Client: The target is a DUF4160 domain-containing protein from Gemmatimonadota.
Target sequence: MPTVLKTAGFIIRVHGPPREHPPPHVHVERGHDELVVIRLGTATSPPSVWAVYRMRNVDVLRAFRLVETHHALIDAAWRRLHG
Starting nanobody, numbered sequentially like the target: QVQLVESGGGSVQAGGSLRLSCAASGNTSSILAYGWFRQAPGKEREGVAALDTRRPDTYYADSVKGRFTVSLDNAKNTVYLQMNSLKPEDTALYYCAALAKDDDDDSGGRKYSIYWGQGTQVTVSA

Modelled complex:
């Protein structure tokens, strides 16, 4: 599972596809067992949080901002892997 | 739907203090966490402080620990950032953010939204 970026104690990863094309999303990991899954935004829709596992709400907020900040890099990585 | 309005920004000399406020309205019972972020000219927006609305969990960036304090008045739906011992490098546009949980996912999954205020300027002169 390719790592797109490591920053501020978070690891942002893009998963390889099934043959179907699910909505673009990323996994943002922290520490050993913390995870948030974020659906990437489109030209018409902002990003949103799909799932949270063991991550404190204060850290989810930080993770979401990082995805917003690096959206172009993440989107490019998604397209390379799924496209 | 949540609206956030920041206030309390201004100009102050180094060593001074300011208190920022962020008033939330709308579906405020859905808010799980508040955060303060800042953006200095030519830099990316960075997280400064955050608190959970139901637990004693907080976050502070290393650059502000011991100087800034985030707090919440639940009765007023208002989060505060007390900024003491201000430095010129604290100069930035400060934004309030809220993480809110949506209850309307028909599939039984959890879905969250992030809301932002318009920002309030803090300027610290040497």

Consultant: Every structure and outcome discussed here is a model's prediction; none has been measured in an experiment.

Client: The first design combines glycine 35 to alanine, in CDR1, with glycine 109 to histidine, in CDR3. Gly35 only grazes the target's Leu61, and Gly109 has no steady contact. Is the pair predicted to bind more tightly than the starting nanobody?

Consultant: Yes, it is predicted to bind more tightly, so both edits carry forward. Ala35 still only grazes Leu61, and His109 still touches nothing steadily. Elsewhere, the binder's Phe37 now reaches Arg62, Leu99 reaches Leu61, and Asp57 shifts from Arg56 to Val58. The new side chains' own contacts don't explain the predicted gain.

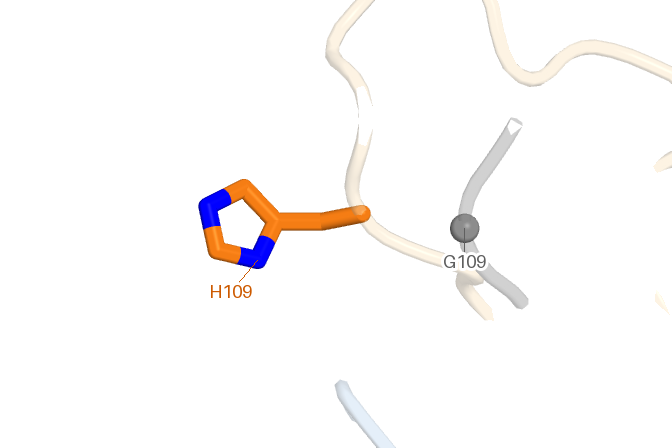
Glycine 109 to histidine, old side chain gray and new one orange; no target residue, which would be blue, is close enough to be drawn. Only one of the repeated predictions is pictured each time, with dashes for its possible hydrogen bonds; a bond that most other predictions lack is treated as absent in the text.

Client: Next come tyrosine 34 to arginine in CDR1 and isoleucine 114 to valine in CDR3. Tyr34 has no steady contact; Ile114 sits against the target's Leu61 and Phe64. Would this design be preferred over the incumbent?

Consultant: Yes, the prediction favors it, and it becomes the incumbent. Val114 keeps both hydrophobic neighbors with a slightly smaller side chain, while Arg34 finds no steady partner. The binder's Leu32 and Asp57 even lose contacts, with Asn57 and Val58, so the predicted improvement isn't explained by what touches what.

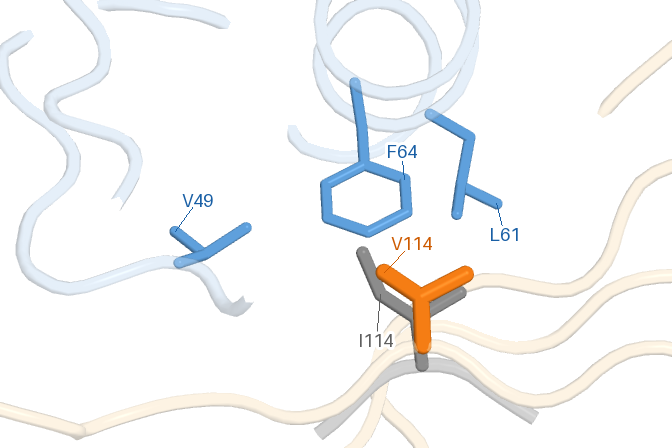
Isoleucine 114 to valine, with the target's Val49, Leu61 and Phe64.

Client: Now aspartate 57 to methionine in CDR2, with alanine 97 to threonine in CDR3. Asp57 lightly touches the target's Arg56 and Val58, and Ala97 lightly touches Leu61. Is this worth synthesizing for tighter binding?

Consultant: No, it is predicted to bind much worse, and the incumbent stays. The model finds no reliable placement for this design, so its new contacts can't be read. Methionine does remove a negative charge near Arg56, which may contribute, but the two edits can't be separated.

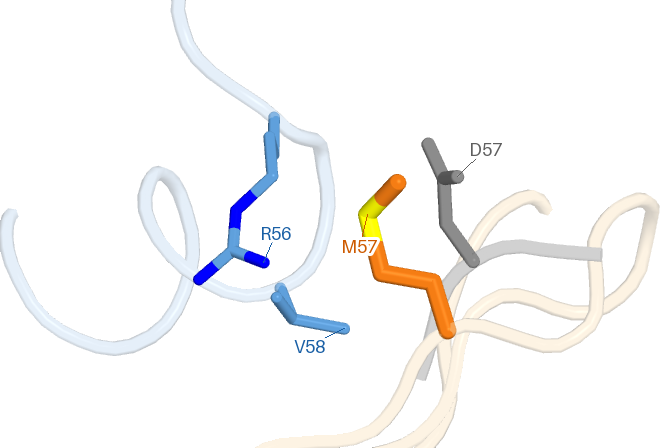
Aspartate 57 to methionine, with the target's Arg56 and Val58.

Client: What about two glutamates, tyrosine 59 to glutamate in CDR2 and tyrosine 112 to glutamate in CDR3? Tyr59 lies against the target's Val58 and Arg62. Tyr112 lies against Val49 and Val52, and its backbone hydrogen-bonds to the backbone of Val49. Is the design predicted to bind more tightly than the incumbent?

Consultant: No, predicted binding is far weaker, and neither edit is kept. Glu59 gains a salt bridge with Arg56 but gives up Arg62 and sits near the target's Asp59, a like charge. Glu112 keeps the backbone bond and Val49 but loses Val52. Putting charge beside valines is a plausible part of the cost.

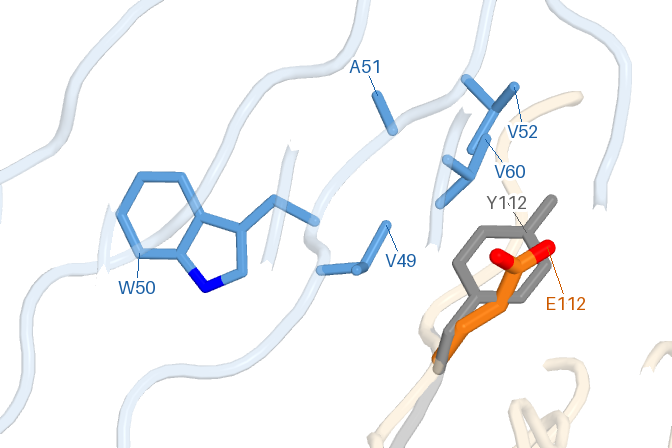
Tyrosine 112 to glutamate, with the target's Val49, Trp50, Ala51, Val52 and Val60.

Client: Alanine 50 to glycine, in CDR2, comes with tyrosine 112 to serine, in CDR3. Ala50 rests on the target's Val58; Tyr112 has the valine contacts and backbone bond just described. Would this variant be preferred?

Consultant: Yes, it is expected to bind better, and both edits carry forward. Gly50 now merely brushes Val58. Ser112 keeps the backbone bond and its contact with Val49 but gives up Val52, while the binder's Asp57 settles against Arg56. Perhaps the smaller side chains relieve crowding, though the contacts don't prove it.

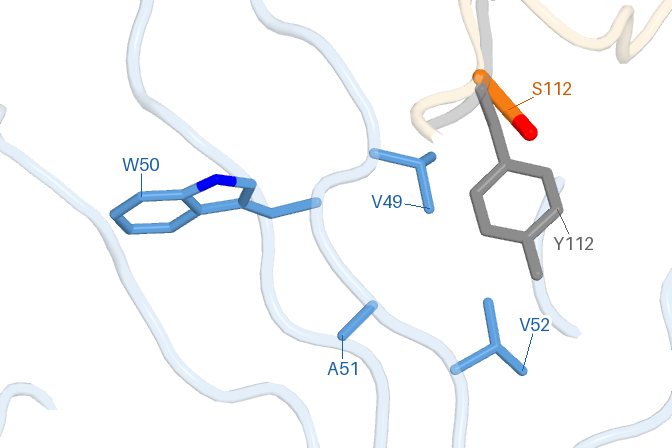
Tyrosine 112 to serine, with the target's Val49, Trp50, Ala51 and Val52.

Client: Suppose serine 112 goes back to tyrosine, alongside serine 113 to aspartate, both in CDR3. Ser112 has its backbone bond and contact with Val49; Ser113 has no steady contact. Is that worth synthesizing?

Consultant: No, its predicted binding is worse, so the incumbent stands. Tyr112 regains Val52 and keeps the backbone bond, yet that extra contact doesn't rescue the design. Asp113 merely grazes the target's Ser48. Either the larger Tyr112 or the new charge could be responsible.

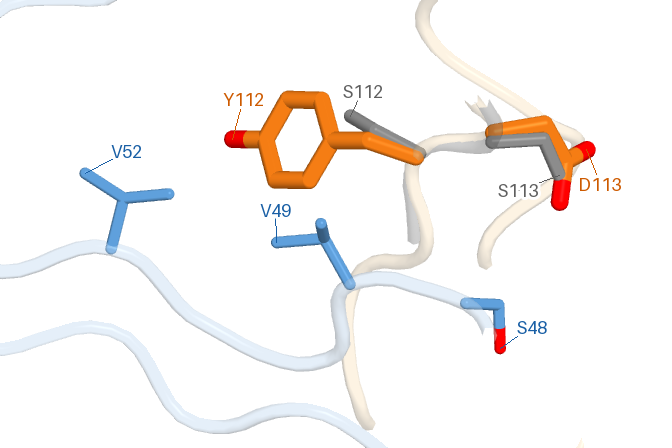
Serine 112 to tyrosine and serine 113 to aspartate, with the target's Ser48, Val49 and Val52.

Client: Leucine 32 to threonine, in CDR1, is paired with aspartate 52 to leucine, in CDR2. Leu32 grazes the target's Asn57, and Asp52 hydrogen-bonds to that same residue. Is this predicted to bind more tightly than the incumbent?

Consultant: No, predicted binding is much weaker, and the incumbent is unchanged. No dependable pose emerges, so the new contacts are unknown. Leucine can't replace the hydrogen bond from Asp52's side chain, which is a likely contributor, but Thr32 changed too.

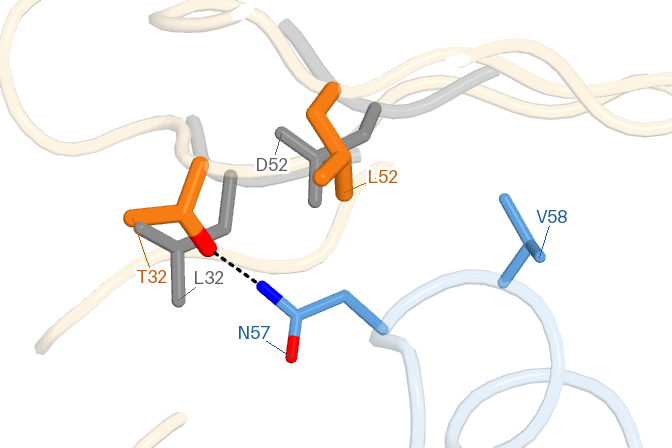
Leucine 32 to threonine and aspartate 52 to leucine, with the target's Asn57 and Val58.

Client: Would leucine 51 to tyrosine with aspartate 52 to alanine be preferred? Both are in CDR2: Leu51 lightly touches the target's Val58, and Asp52 has its hydrogen bond to Asn57.

Consultant: No, the incumbent is predicted to bind far better. Tyr51 still only touches Val58 lightly, and Ala52 merely skims Asn57 and Val58. Asp57 gains a salt bridge with Arg56, but that doesn't compensate. The lost hydrogen bond to Asn57 is again a reasonable suspect.

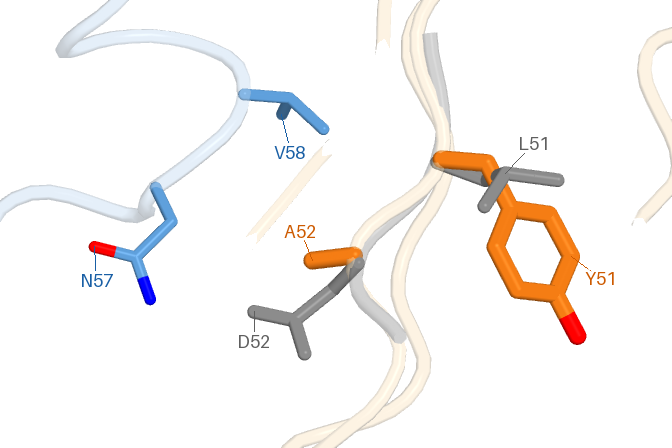
Leucine 51 to tyrosine and aspartate 52 to alanine, with the target's Asn57 and Val58.

Client: Here serine 112 to tyrosine returns with a different partner, valine 114 to leucine, both in CDR3. Ser112 holds Val49, partly through its backbone, and Val114 covers Leu61 and Phe64. Is it worth making?

Consultant: No, it is expected to bind much worse; the incumbent remains. Tyr112 touches Val49 and Val60 but loses the backbone bond. Leu114 adds Arg65 to its neighbors, while Phe37, Glu44 and Lys111 lose contacts with Arg62, Thr69 and Trp50. The added bulk may disturb the fit, though which edit matters more is unclear.

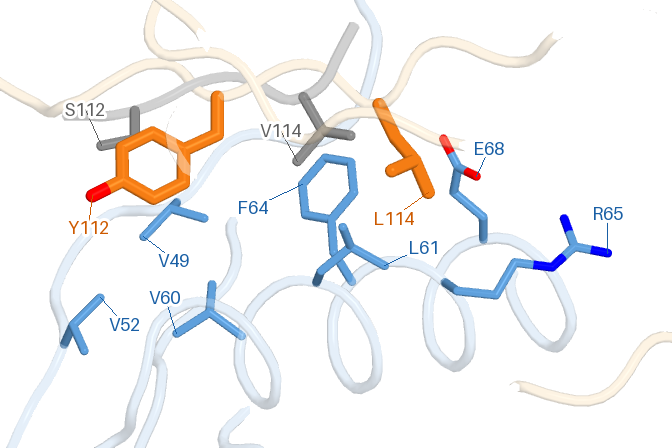
Serine 112 to tyrosine and valine 114 to leucine, with the target's Val49, Val52, Val60, Leu61, Phe64, Arg65 and Glu68.

Client: Leucine 32 to threonine also comes back, now with tyrosine 59 to glutamine. Leu32 grazes Asn57; Tyr59 rests on Val58 and Arg62. Is this predicted to bind more tightly?

Consultant: No, binding is predicted to be far weaker, and neither edit is adopted. Thr32 still grazes Asn57. Gln59 keeps Val58 and gains a hydrogen bond to the target's Asp59, but loses Arg62. Losing the aromatic ring probably matters more than gaining that polar contact, if position 59 drives the result.

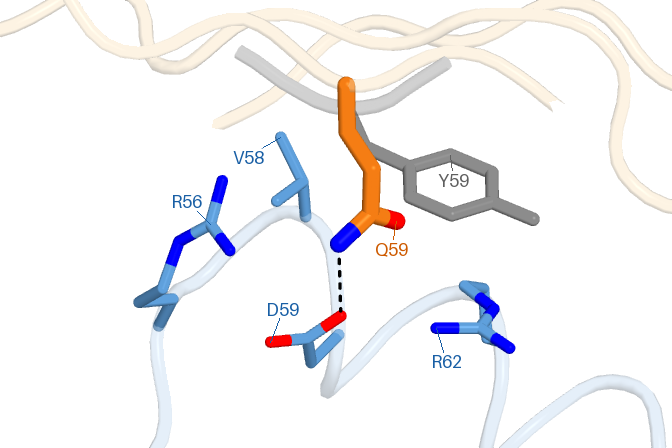
Tyrosine 59 to glutamine, with the target's Arg56, Val58, Asp59 and Arg62.

Client: Would aspartate 57 to tyrosine and tyrosine 59 to leucine, both in CDR2, be preferred? Asp57 sits against Arg56, and Tyr59 against Val58 and Arg62.

Consultant: No, the incumbent is expected to bind better. Tyr57 covers both Arg56 and Val58, but Leu59 keeps only Val58. The binder's Thr58 also loses its backbone hydrogen bond to Arg56. A greasy leucine seems a poor stand-in for tyrosine beside Arg62, although the change at 57 may contribute.

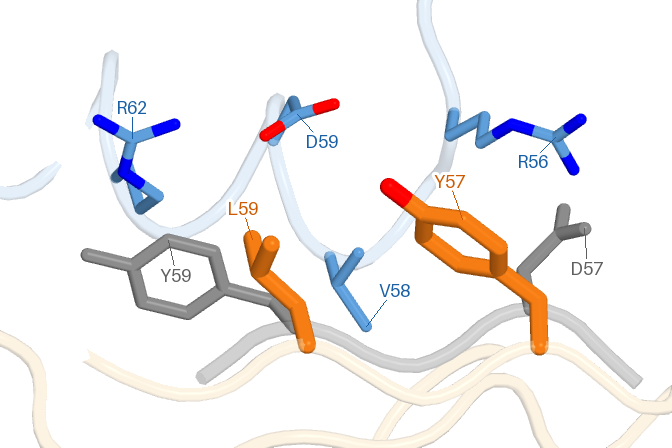
Aspartate 57 to tyrosine and tyrosine 59 to leucine, with the target's Arg56, Val58, Asp59 and Arg62.

Client: Next, aspartate 52 to leucine joins valine 114 to phenylalanine. Asp52 bonds to Asn57; Val114 contacts Leu61 and Phe64. Is this design worth synthesizing?

Consultant: No, the prediction is for much weaker binding, and the incumbent holds. The model can't place this variant reliably, so there are no new contacts to interpret. Losing Asp52's hydrogen bond is a likely factor, but the larger Phe114 can't be excluded.

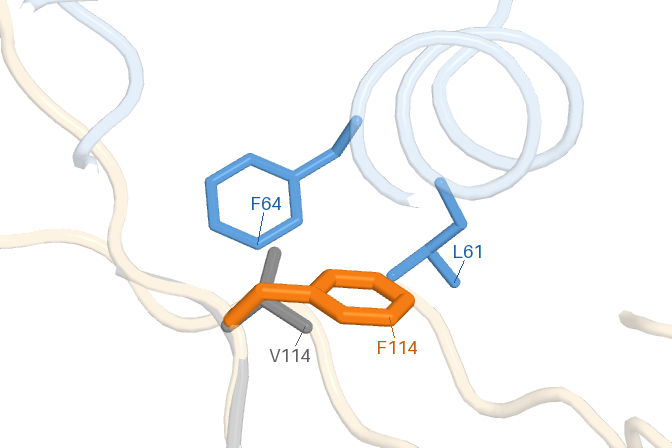
Valine 114 to phenylalanine, laid onto the earlier design's pose, with the target's Leu61 and Phe64.

Client: Is tyrosine 59 to alanine with serine 112 to arginine predicted to bind more tightly? Tyr59 covers Val58 and Arg62, while Ser112 contacts Val49 and has its backbone bond there.

Consultant: No, predicted binding is weaker, so both edits are dropped. Ala59 keeps Val58 but is too short to hold Arg62. Arg112 retains Val49 and the backbone bond and adds Val52, and Asp57 forms a salt bridge with Arg56. Those gains don't offset whatever the pair costs.

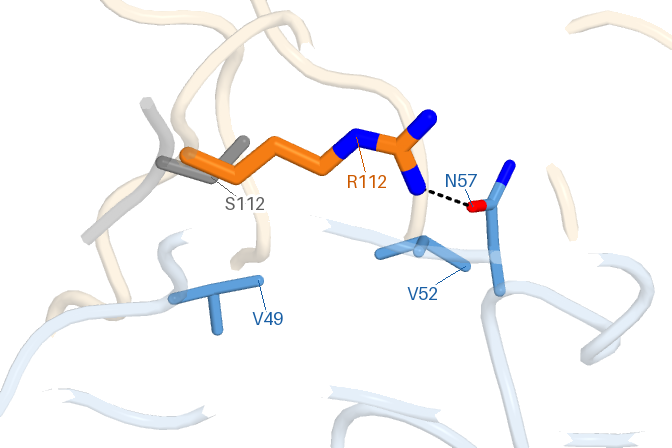
Serine 112 to arginine, with the target's Val49, Val52 and Asn57.

Client: Would aspartate 52 to methionine with tyrosine 59 to phenylalanine be preferred? Again, Asp52 hydrogen-bonds to Asn57 and Tyr59 covers Val58 and Arg62.

Consultant: No, the incumbent is predicted to bind far better. Phe59 keeps both of tyrosine's neighbors, whereas Met52 touches Arg56 and loses the bond to Asn57. That points toward position 52 as the likelier problem, though Phe59 also lacks tyrosine's hydroxyl. New contacts from Leu32, Ala33 and Asp57 don't make up the difference.

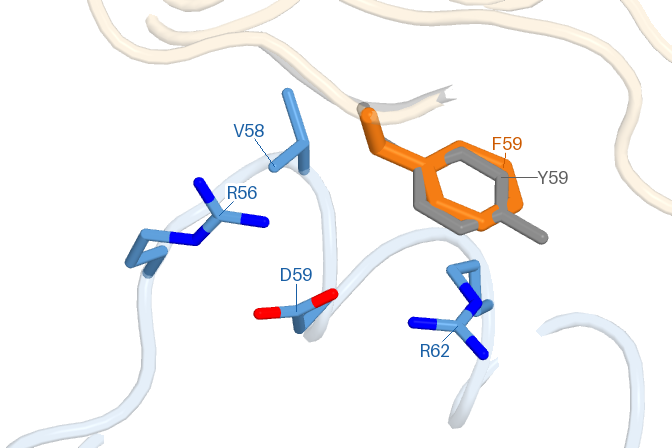
Tyrosine 59 to phenylalanine, with the target's Arg56, Val58, Asp59 and Arg62.

Client: Aspartate 52 to tyrosine is combined with lysine 111 to arginine, in CDR3. Asp52 has its Asn57 bond, and Lys111 lies against Trp50. Is it worth synthesizing?

Consultant: No, it is predicted to bind much worse, and the incumbent stays. The modelled pose is too uncertain to reveal new contacts. Since arginine preserves lysine's positive charge, the bulky, uncharged Tyr52 is the more obvious suspect, but the pair doesn't settle it.

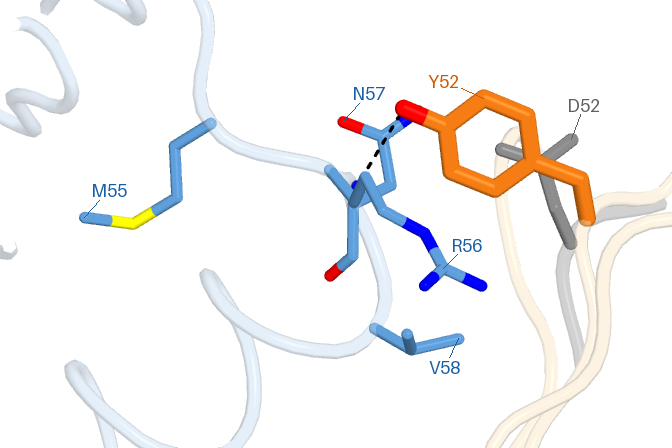
Aspartate 52 to tyrosine, with the target's Met55, Arg56, Asn57 and Val58.

Client: Tyrosine 59 to glutamate returns, this time with serine 112 to phenylalanine. Tyr59 covers Val58 and Arg62; Ser112 holds Val49. Is the design predicted to bind more tightly?

Consultant: No, binding is predicted to be far weaker. Glu59 forms salt bridges with Arg56 and Arg62 and keeps Val58, but again sits near Asp59. Phe112 keeps the backbone bond and Val49 and adds Val52. Thr58 loses its backbone bond to Arg56. Repulsion from Asp59 may offset the salt bridges; neither edit is kept.

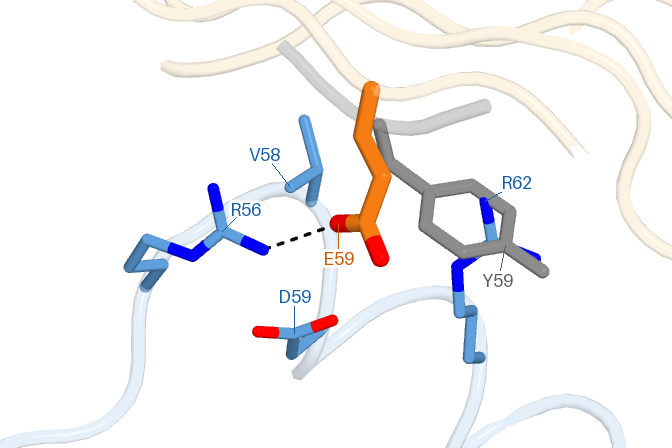
Tyrosine 59 to glutamate, with the target's Arg56, Val58, Asp59 and Arg62.

Client: Would serine 112 to threonine with serine 113 to leucine be preferred? Ser112 contacts Val49, and Ser113 has no steady partner.

Consultant: No, the incumbent is expected to bind better. Thr112 preserves the backbone bond and Val49, and Leu113 now rests on Ser48, but Lys111 loses Trp50. A greasy leucine gains little from a polar serine, which may be part of the reason.

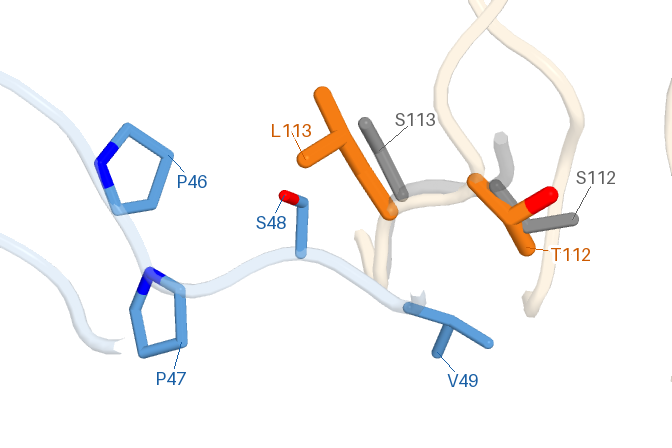
Serine 112 to threonine and serine 113 to leucine, with the target's Pro46, Pro47, Ser48 and Val49.

Client: And arginine 34 to phenylalanine with valine 114 to methionine? Arg34 grazes Leu61, and Val114 covers Leu61 and Phe64. Is that worth synthesizing?

Consultant: No, its predicted binding is worse, so the incumbent stays. Phe34 still grazes Leu61, and Met114 keeps both neighbors. However, the binder's Phe37 loses Leu61 and Arg62. Methionine's greater length may disturb this patch, but Phe34 could equally be involved.

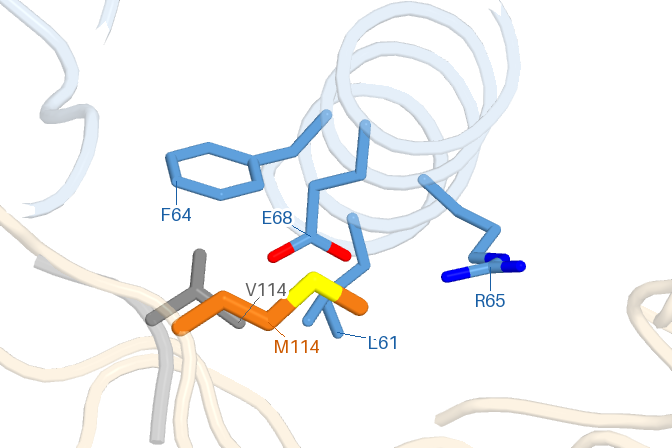
Valine 114 to methionine, with the target's Leu61, Phe64, Arg65 and Glu68.

Client: Which design is predicted to be best overall, then?

Consultant: It is the incumbent left by the alanine 50 to glycine and tyrosine 112 to serine design. It also carries Ala35, Arg34, His109 and Val114, and is predicted to bind far better than the start.
Final sequence: QVQLVESGGGSVQAGGSLRLSCAASGNTSSILARAWFRQAPGKEREGVAGLDTRRPDTYYADSVKGRFTVSLDNAKNTVYLQMNSLKPEDTALYYCAALAKDDDDDSGHRKSSVYWGQGTQVTVSA

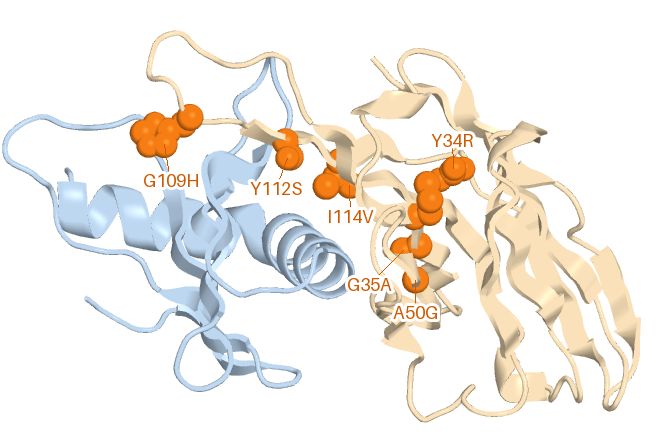
The whole final complex, target pale blue and binder pale orange, with side chains that differ from the start as orange spheres.

Client: What does this target want from a binder?

Consultant: The predictions favor keeping Asp52 to hydrogen-bond with the target's Asn57: every design that replaces it is predicted to fall far behind, though always with a second edit. They favor an aromatic Tyr59 over Val58 and Arg62; glutamate, glutamine, leucine and alanine all appear in losing pairs, and phenylalanine is tested only alongside a lost Asp52. An acidic Asp57 suits Arg56, with the same caution about paired edits.

In CDR3, the predictions favor a small Ser112 beside Val49 and a compact, hydrophobic Val114 against Leu61 and Phe64. Larger replacements at either position bring no predicted gain, even when they add contacts. Around these, Phe37, Leu99 and Trp116 supply hydrophobic or aromatic surface, and Lys111 lies against Trp50; these roles are read from the modelled interface, not isolated by edits. The main things to avoid are losing the polar bond to Asn57, placing acid near the target's Asp59, and adding bulk at 112 or 114 simply to touch more of the target.